# Fitting a nanobody to a helical face of a DUF1801 protein

The surface this nanobody covers is a mostly helical patch on a DUF1801 domain-containing protein from Bacteroidota. Hydrophobic side chains lie among acidic ones there, along with a few basic residues and a short stretch of loop.

Target sequence: MAKTKPTDQNVTDFINAIPHETRRKDGFFILDMMKRITGLEPVIWGPSIIGFGSYHYKYDSGHEGDAPLIAFSPRKQHQVLYVLSNFKGQEELLKKLGKYKTGKVCLYVTRLENIDLEVLEEIVQKAWDHNTK

Starting nanobody (VHH): QVQLQESGGGLVQPGGSLRLSCAASGYTDNTYSDNWVRQAPGEGREWVSGIYVVGGITYYADSVKGRFTIARDNVKNTLYLLMDSLKSDDTAVYYCARKTRPSRDKLAFDYWGQGTQVTVSS

Predicted complex (target, then binder):
Amino acid sequence: MAKTKPTDQNVTDFINAIPHETRRKDGFFILDMMKRITGLEPVIWGPSIIGFGSYHYKYDSGHEGDAPLIAFSPRKQHQVLYVLSNFKGQEELLKKLGKYKTGKVCLYVTRLENIDLEVLEEIVQKAWDHNTK
Amino acid sequence: QVQLQESGGGLVQPGGSLRLSCAASGYTDNTYSDNWVRQAPGEGREWVSGIYVVGGITYYADSVKGRFTIARDNVKNTLYLLMDSLKSDDTAVYYCARKTRPSRDKLAFDYWGQGTQVTVSS
């Protein structure tokens, strides 16, 4: 599997090209939120991941590369937010969030109107703080 | 430096409709959300509805969901509340209120209007 790498793709153009109106509008909301929290400009990684910051990793196997510190990906059916860092209080905040699903490091949200966006702000802020220690 | 002014209140019969407007004067580039809050006689303040400037995402208190519609004209910097199927319980002073940054306190606003009276009475 090819590693996800940063690109020069324009983030605004990428989100504007999303045909589903709700995915597009929700995408701009998350973009604005993460720009405010990080103070950084976004970079698109691979085909669809809008990332903030970067870090270098190197595994014992010798595989190495770079990854964003936090990110999101507007997908066909939902937004994927890469913000679950096992920070202190993560599960308590998720209980207050609303309608979502989780993977190991991913938060999945179909529509932002189905969640409390102030709780989401806090989740993203804590993930950023945790990942930049 | 931002001033908010509501208009459009009045006396209406049950089942009627009103449109409230909130004009903003002064300048700020940090509007996070615009909101409607109401206060009935002898009651505390109750958050009614809000709209986020980026993305246009809207929220409603359960008591008004399906009957009220919030909208914002970003060019005119004007907030609206379309109120349909009004009930006597909707009688209140309605305030527009603006947040300039995120806050989980639904009543913590940086700017408040002076309020406009809505009275629903037969």
């Amino acid at each position: 599997m090819a590693k996800t790498k940063p690109t020069d793709q324009n983030v605004t153009d990428f989100i504007n090209a999303i045909p589903h109106e709700t995915r597009r509008k929700d995408g701009f909301f998350i973009l604005d939120m993460m720009k405010r929290i990080t103070g950084l400009e976004p970079v698109i990684w691979g085909p669809s991941i809008i990332g903030f910051g970067s870090y270098h990793y190197k595994y014992d196997s010798g595989h190495e590369g770079d990854a964003p510190l936090i990110a999101f990906s507007p997908r066909k059916q939902h937004q994927v937010l890469y913000v679950l860092s096992n920070f202190k209080g993560q599960e308590e905040l998720l209980k207050k969030l609303g309608k979502y699903k989780t993977g190991k490091v991913c938060l999945y949200v179909t529509r932002l109107e189905n969640i409390d966006l102030e709780v989401l702000e806090e989740i993203v802020q804590k993930a950023w703080d945790h990942n930049t220690k | 430096q931002v001033q908010l002014q509501e208009s459009g209140g009045g006396l209406v019969q049950p089942g009627g409709s009103l449109r409230l407007s909130c004009a903003a004067s002064g300048y700020t580039d940090n509007t996070y959300s615009d909101n409607w809050v109401r206060q009935a006689p002898g009651e505390g303040r109750e958050w009614v509805s809000g709209i986020y400037v980026v993305g246009g995402i809207t929220y409603y208190a359960d008591s008004v969901k399906g009957r009220f519609t919030i909208a914002r004209d970003n060019v005119k910097n004007t907030l609206y509340l379309l109120m349909d199927s009004l009930k006597s319980d909707d009688t209140a002073v309605y305030y527009c209120a603006r947040k300039t940054r995120p806050s989980r306190d639904k009543l913590a606003f940086d700017y408040w209007g002076q309020g406009t009276q809505v009275t629903v009475s037969s």

One side of the patch is a helix bearing Phe28, Phe29, Asp32 and Arg36. The other runs from Leu112 to Glu122, with Lys96 nearby. Numbering is sequential along each chain and follows no antibody scheme.

Every structure and outcome here is computed, and none has been tested experimentally. Each round makes replacements in the template, meaning the best design so far.

## Round 1: Pro102Gln and Ser103His

In the nanobody's CDR3, Pro102 rests against target Arg36 and Glu121, while Ser103 makes a backbone hydrogen bond to target Glu118. With glutamine and histidine in their places, predicted affinity is far lower, and the template stands.

The variant cannot be placed reliably on the target. Losing proline's rigidity or enlarging its neighbour could disturb the loop, but the two effects cannot be separated.

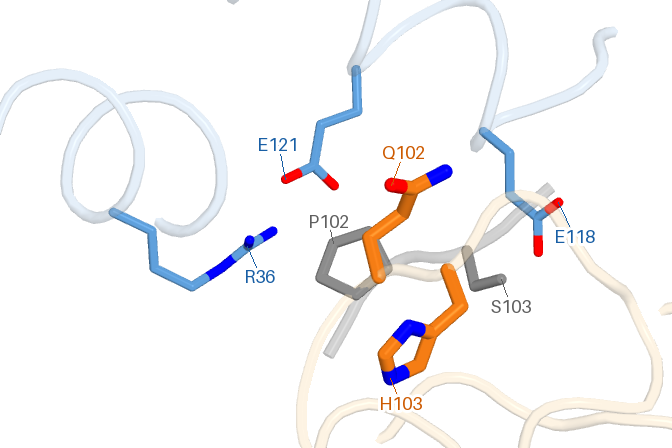
Pro102Gln and Ser103His, with old side chains in gray, new ones in orange, and target Arg36, Glu118 and Glu121 in blue. Dashes in these pictures mark polar contacts in a single prediction; the text follows the consensus of the predictions, so the two can differ.

## Round 2: Arg104Trp

Arg104 of CDR3 lies against target Glu118 and forms a salt bridge with Glu122, close to the like charge of Lys96. Tryptophan here makes a poorer predicted binder and is dropped.

The indole meets target Val119 and Glu122, but the salt bridge is gone, as is the packing of nanobody Tyr32 against Glu118. Pairing with Glu122 probably outweighs any repulsion from Lys96.

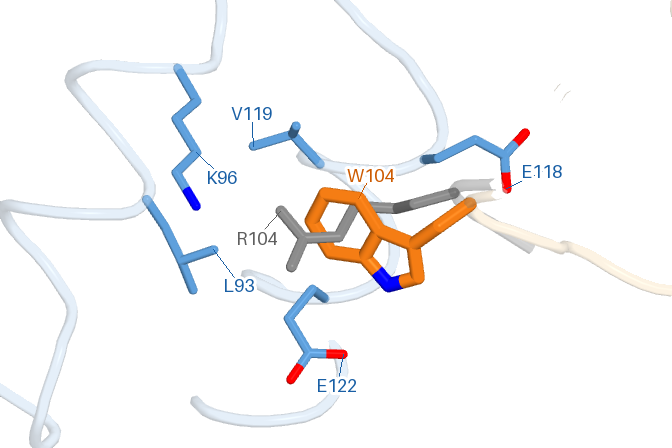
Arg104Trp among target Leu93, Lys96, Glu118, Val119 and Glu122.

## Round 3: Tyr52Phe

Tyr52 of CDR2 lays its ring on target Phe29 and Leu117 and hydrogen-bonds to Glu118. Phenylalanine removes only the hydroxyl. The predicted loss is large, so tyrosine stays.

No dependable binding pose emerges. Since the ring is retained, the bond from hydroxyl to carboxylate is likely an important anchor.

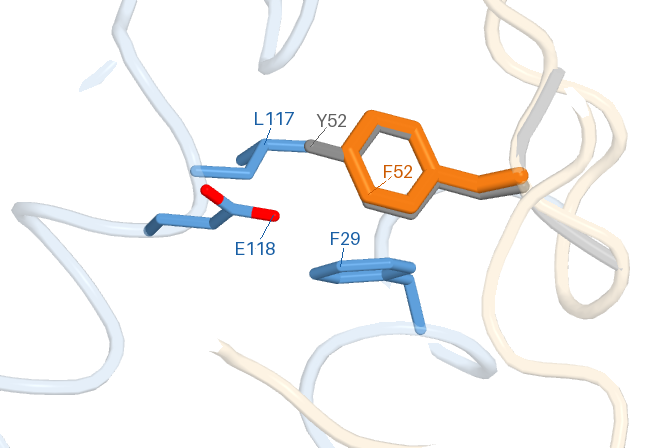
Tyr52Phe beside target Phe29, Leu117 and Glu118.

## Round 4: Val54Phe

Val54 of CDR2 sits against the target helix at Phe28 and Asp32. Phenylalanine is predicted to be severely damaging and is not kept.

The model finds no convincing arrangement of the complex. The space beside the helix may be too shallow for an aromatic ring.

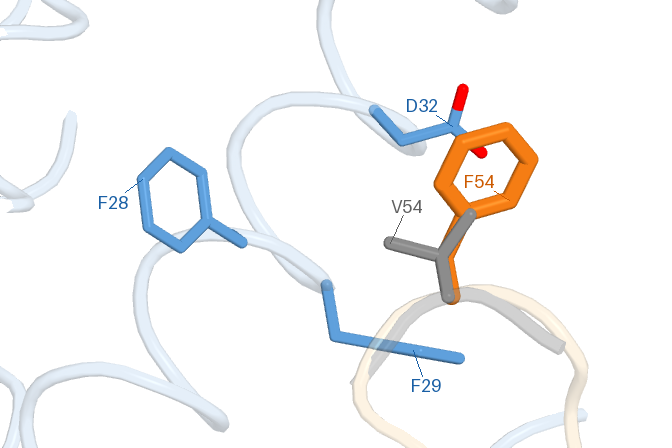
Val54Phe with target Phe28, Phe29 and Asp32.

## Round 5: Tyr32Arg

In CDR1, Tyr32 touches target Glu118 and hydrogen-bonds to it. Arginine gives a better predicted binder, which becomes the template.

Arg32 forms salt bridges with target Glu118 and Glu121, while nanobody Val54 shifts its contact from target Phe28 to Phe29. In this background, the charge pairing apparently more than pays for approaching target Arg36.

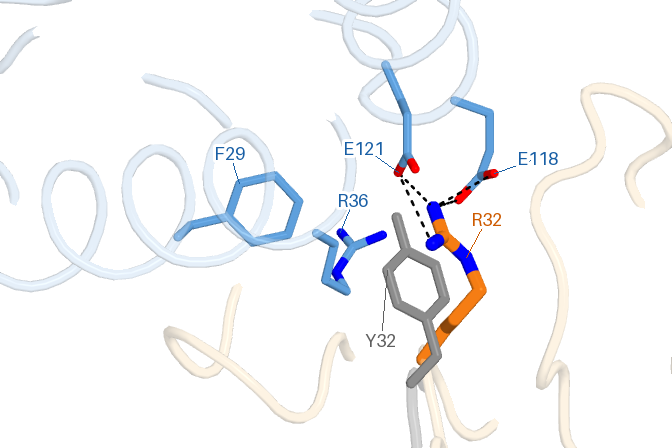
Tyr32Arg with target Phe29, Arg36, Glu118 and Glu121.

## Round 6: Lys99Leu

Lys99 of CDR3 only grazes target Glu118. Leucine is predicted to be tolerated, with essentially no change, and the template keeps its lysine.

Leucine's contact with Glu118 is just as marginal. The lysine's charge therefore seems to contribute little, despite the nearby acid.

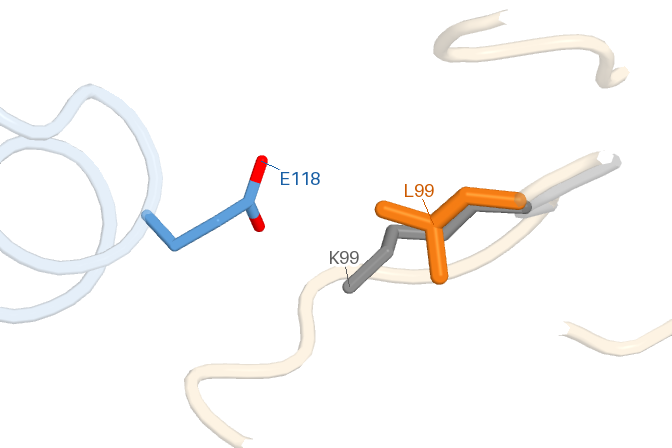
Lys99Leu near target Glu118.

## Round 7: Tyr52Leu and Tyr59Met

Nanobody Tyr52 engages target Phe29, Leu117 and Glu118. Tyr59, also in CDR2, hydrogen-bonds to the target backbone at Leu112 and Ile115 and leans on Glu113 and Leu117. With leucine and methionine, the design is much less likely to bind, by the model, and is set aside.

Its position on the target is uncertain. Neither new side chain can donate a hydrogen bond, which plausibly explains the loss, though each one's share is unknown.

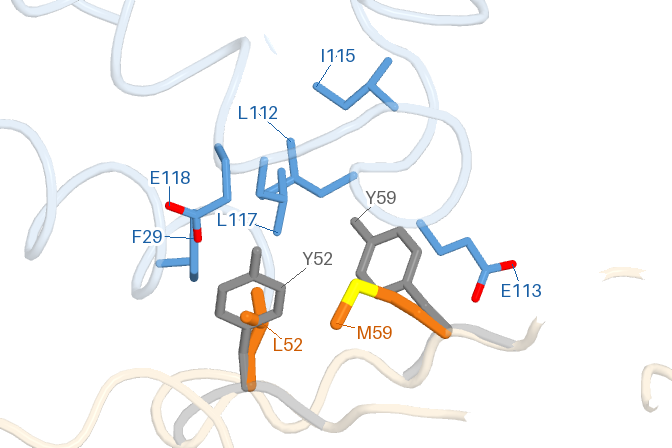
Tyr52Leu and Tyr59Met laid onto the template's pose, with target Phe29, Leu112, Glu113, Ile115, Leu117 and Glu118.

## Round 8: Arg32Tyr and Val53Trp

Nanobody Arg32, paired with target Glu118 and Glu121, returns to tyrosine. Val53 of CDR2, which has no lasting contact with the target, becomes tryptophan. Predicted affinity is much lower, and the template is unchanged.

Tyr32 hydrogen-bonds to Glu118, and Trp53 finds no stable partner on the target. Nanobody Val54 regains target Phe28, but Tyr59 loses target Glu113 and Ser103 loses its backbone bond. Those losses and the missing salt bridges may all contribute.

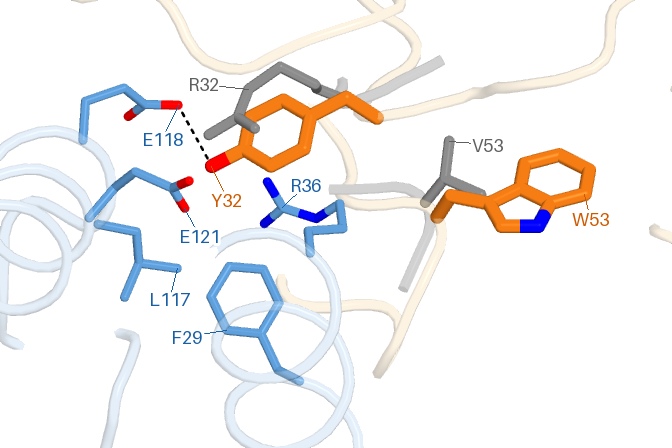
Arg32Tyr and Val53Trp with target Phe29, Arg36, Leu117, Glu118 and Glu121.

## Round 9: Tyr52Asp and Ser103Leu

Both nanobody residues hydrogen-bond to target Glu118, and Tyr52 also covers Phe29 and Leu117. Aspartate and leucine bring a large predicted loss, and neither is carried forward.

There is no trustworthy pose to inspect. Aspartate would strip away the ring and set a negative charge beside Glu118, and leucine may add a cost of its own.

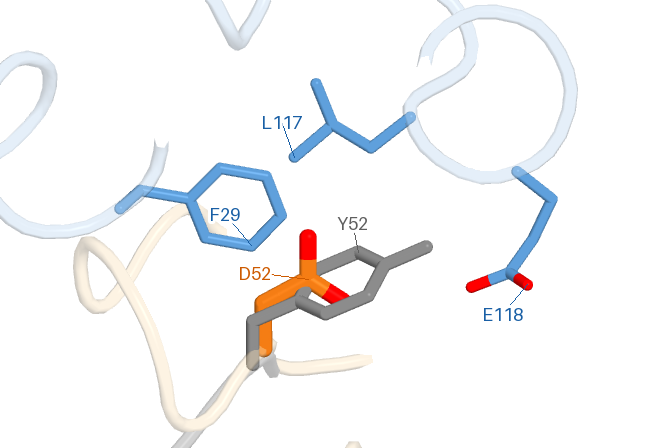
Tyr52Asp superimposed on the template's pose, with target Phe29, Leu117 and Glu118.

## Round 10: Pro102Arg and Ser103Glu

In the template's CDR3, Pro102 touches target Glu121 and Ser103 has its backbone bond to Glu118. The variant with arginine and glutamate is a poorer predicted binder and is discarded.

Both contacts survive, with no salt bridge from Arg102, so they do not explain the result. A looser loop or an extra carboxylate near the target's acids could be responsible.

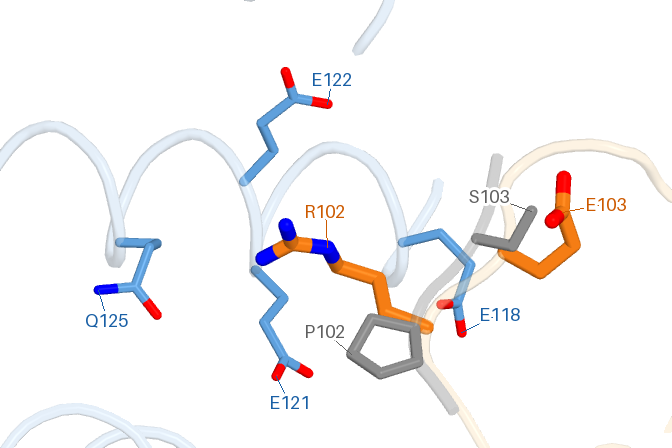
Pro102Arg and Ser103Glu with target Glu118, Glu121, Glu122 and Gln125.

## Round 11: Arg32Tyr and Val54Ile

Nanobody Arg32 bridges to target Glu118 and Glu121, and Val54 contacts target Phe29 and Asp32. Together, tyrosine and isoleucine are predicted to be damaging, so the template holds.

Tyr32 touches and hydrogen-bonds to Glu118, Ile54 meets Phe28 and Asp32, and nanobody Arg104 loses target Val119. The cost could come from the missing salt bridges, the extra bulk at position 54, or both.

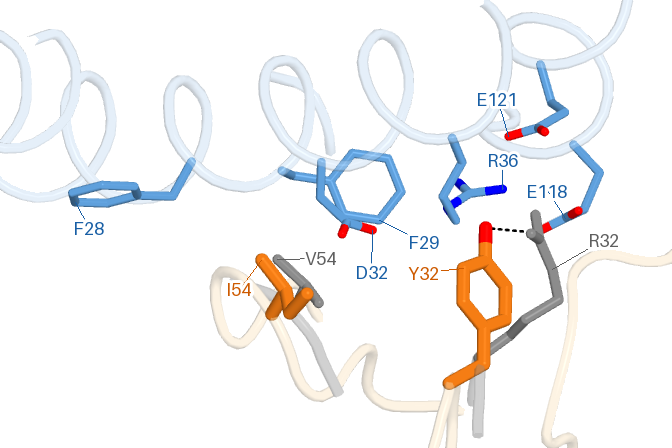
Arg32Tyr and Val54Ile with target Phe28, Phe29, Asp32, Arg36, Glu118 and Glu121.

## Round 12: Ser103Tyr

Nanobody Ser103, with its backbone bond to target Glu118, is now replaced alone. The tyrosine variant is a far poorer predicted binder, and serine remains.

Tyr103 hardly reaches Glu118, and neighbouring Arg104 loses its packing against target Glu118 and Val119. A bulky side chain probably displaces this part of the loop, so even a backbone contact can depend on side-chain size.

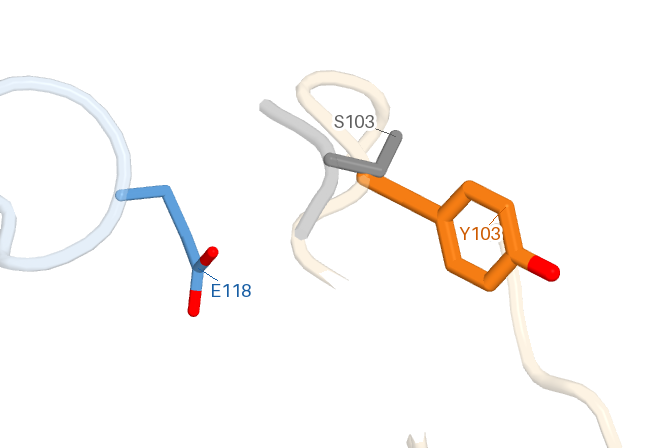
Ser103Tyr beside target Glu118.

## Round 13: Tyr52Phe and Lys99Glu

These replacements remove the hydroxyl linking nanobody Tyr52 to target Glu118 and reverse the charge of Lys99, which brushes the same glutamate. By the model, binding is far less likely, and both are dropped.

The pose is unresolved. Tyr52Phe alone causes a large predicted loss in round 3, so it could account for this one whatever Glu99 does.

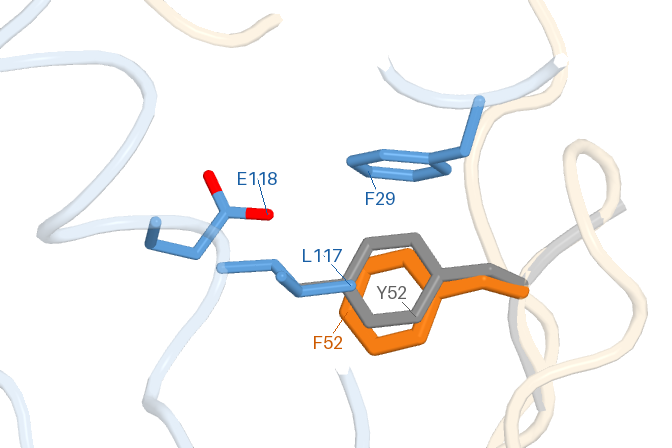
Tyr52Phe overlaid on the template's pose, with target Phe29, Leu117 and Glu118.

## Round 14: Val53Trp and Tyr59Lys

In CDR2, Val53 has no persistent target contact, while Tyr59 bonds to the backbone of target Leu112 and Ile115 and rests on Glu113 and Leu117. With tryptophan and lysine, predicted affinity is higher, and both enter the template.

Lys59 preserves those contacts and adds a hydrogen bond to the backbone of Glu113. Its flexible chain and ammonium group should suit a cluster of carbonyls at the end of a helical turn. Trp53 still makes no consistent contact, but the gain cannot be assigned to either replacement alone.

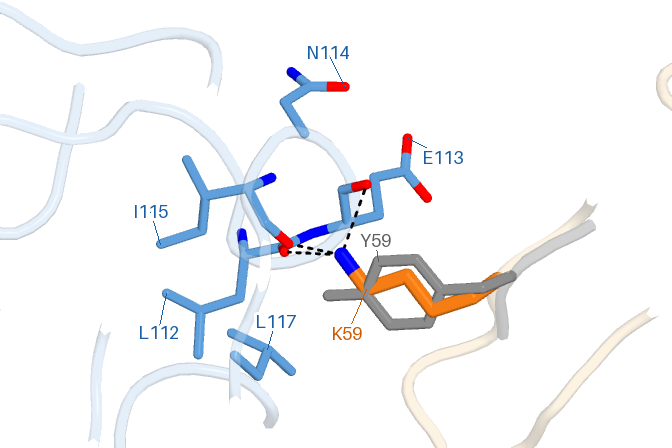
Tyr59Lys with target Leu112, Glu113, Asn114, Ile115 and Leu117.

## Round 15: Val54Ile

Nanobody Val54 lies against target Phe29 and Asp32, and isoleucine lengthens it by one carbon. The result is a predicted loss, so valine is retained.

Ile54 touches the same residues, while nanobody Pro102 loses target Glu121. Taken with the phenylalanine result, this suggests a tight site where added bulk nudges the nanobody out of position.

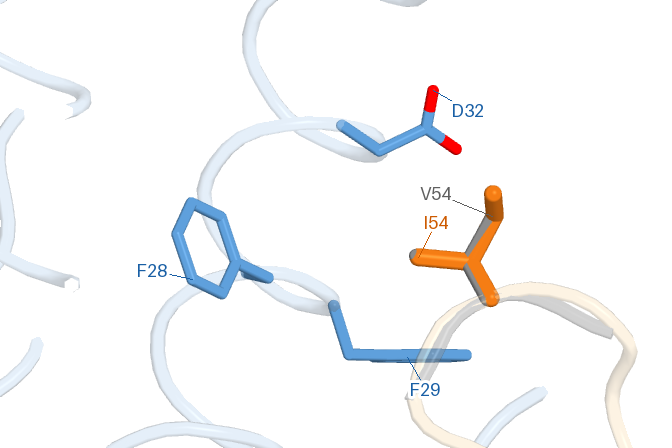
Val54Ile beside target Phe28, Phe29 and Asp32.

## Round 16: Arg32Tyr and Phe109Ile

Nanobody Arg32, paired with target Glu118 and Glu121 and close to Arg36, reverts to tyrosine. Phe109 of CDR3, without a stable target contact, becomes isoleucine. The combination is predicted to be advantageous and becomes the template.

Tyr32 hydrogen-bonds to Glu118, and Ile109 has no lasting hold on the target. Nanobody Tyr52 gains packing against Glu118, Val54 moves from target Phe29 to Phe28, and Ser103 gives up its backbone bond. These contacts do not clearly explain the gain. Because Arg32Tyr accompanies losses in rounds 8 and 11, Ile109 may help by reseating CDR3, but it is never tested alone and the background has also changed.

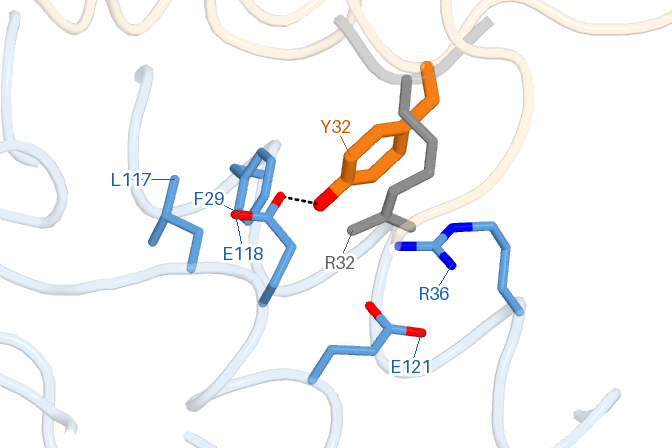
Arg32Tyr with target Phe29, Arg36, Leu117, Glu118 and Glu121.

## Round 17: Lys59Gly

Nanobody Lys59 bonds to the backbone of target Leu112, Glu113 and Ile115 and lies along Glu113 and Leu117. Glycine lowers predicted affinity, and lysine stays.

Gly59 keeps none of these contacts. The side chain's interactions probably matter, although glycine may also loosen the nanobody's own backbone.

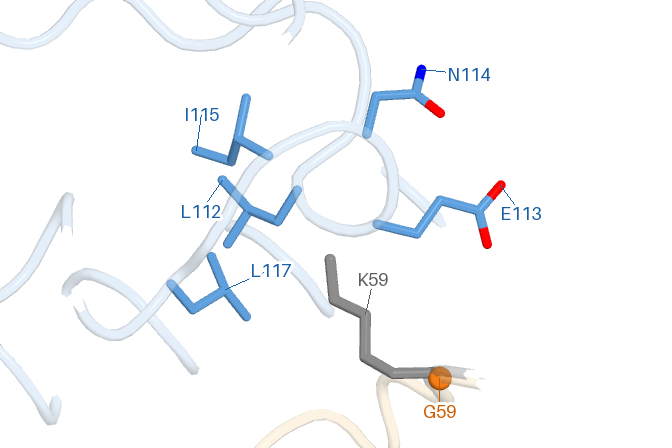
Lys59Gly with target Leu112, Glu113, Asn114, Ile115 and Leu117.

## The best design

The round 16 template is the best overall. It is a far better predicted binder than the start, with a confidently modelled interface. It carries Val53Trp, Tyr59Lys and Phe109Ile, with position 32 back at tyrosine.

Final sequence: QVQLQESGGGLVQPGGSLRLSCAASGYTDNTYSDNWVRQAPGEGREWVSGIYWVGGITKYADSVKGRFTIARDNVKNTLYLLMDSLKSDDTAVYYCARKTRPSRDKLAIDYWGQGTQVTVSS

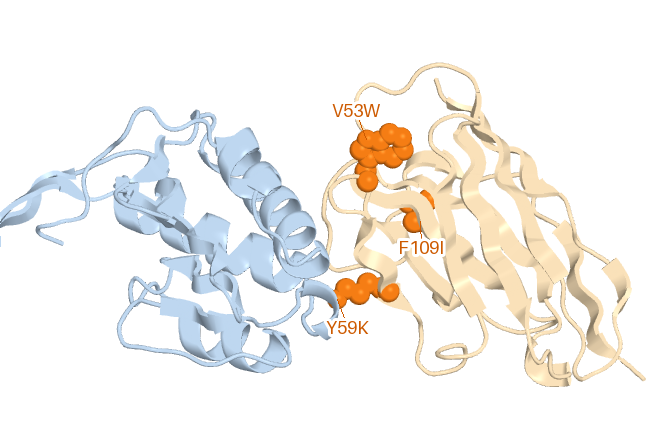
The whole final complex, with the target in pale blue, the nanobody in pale orange, and side chains that differ from the start as orange spheres.

## What this target wants from a binder

The predictions favor a CDR2 that covers target Phe29 and Leu117 while supplying hydrogen bonds around them. On the nanobody, that means tyrosine at 52, with its hydroxyl on target Glu118, and a long hydrogen-bond donor at 59, lysine in the best design, reaching the backbone of target Leu112, Glu113 and Ile115. Valine is preferred at 54 over the larger residues tried. Nanobody Ile57 also covers the hydrophobic patch, though it is never varied.

Along the acidic helix, the predictions favor nanobody Arg104 paired with target Glu122, preceded by the compact Pro102 and Ser103. Position 32 takes a donor to target Glu118, either arginine or tyrosine depending on the rest of the design. Trp53 and Ile109 belong to the best nanobody, but their separate contributions are unknown.

By the model, the things to avoid are losing the Tyr52 hydroxyl, adding bulk at 54 or 103, trading the salt bridge at 104 for aromatic packing, and removing the side chain at 59.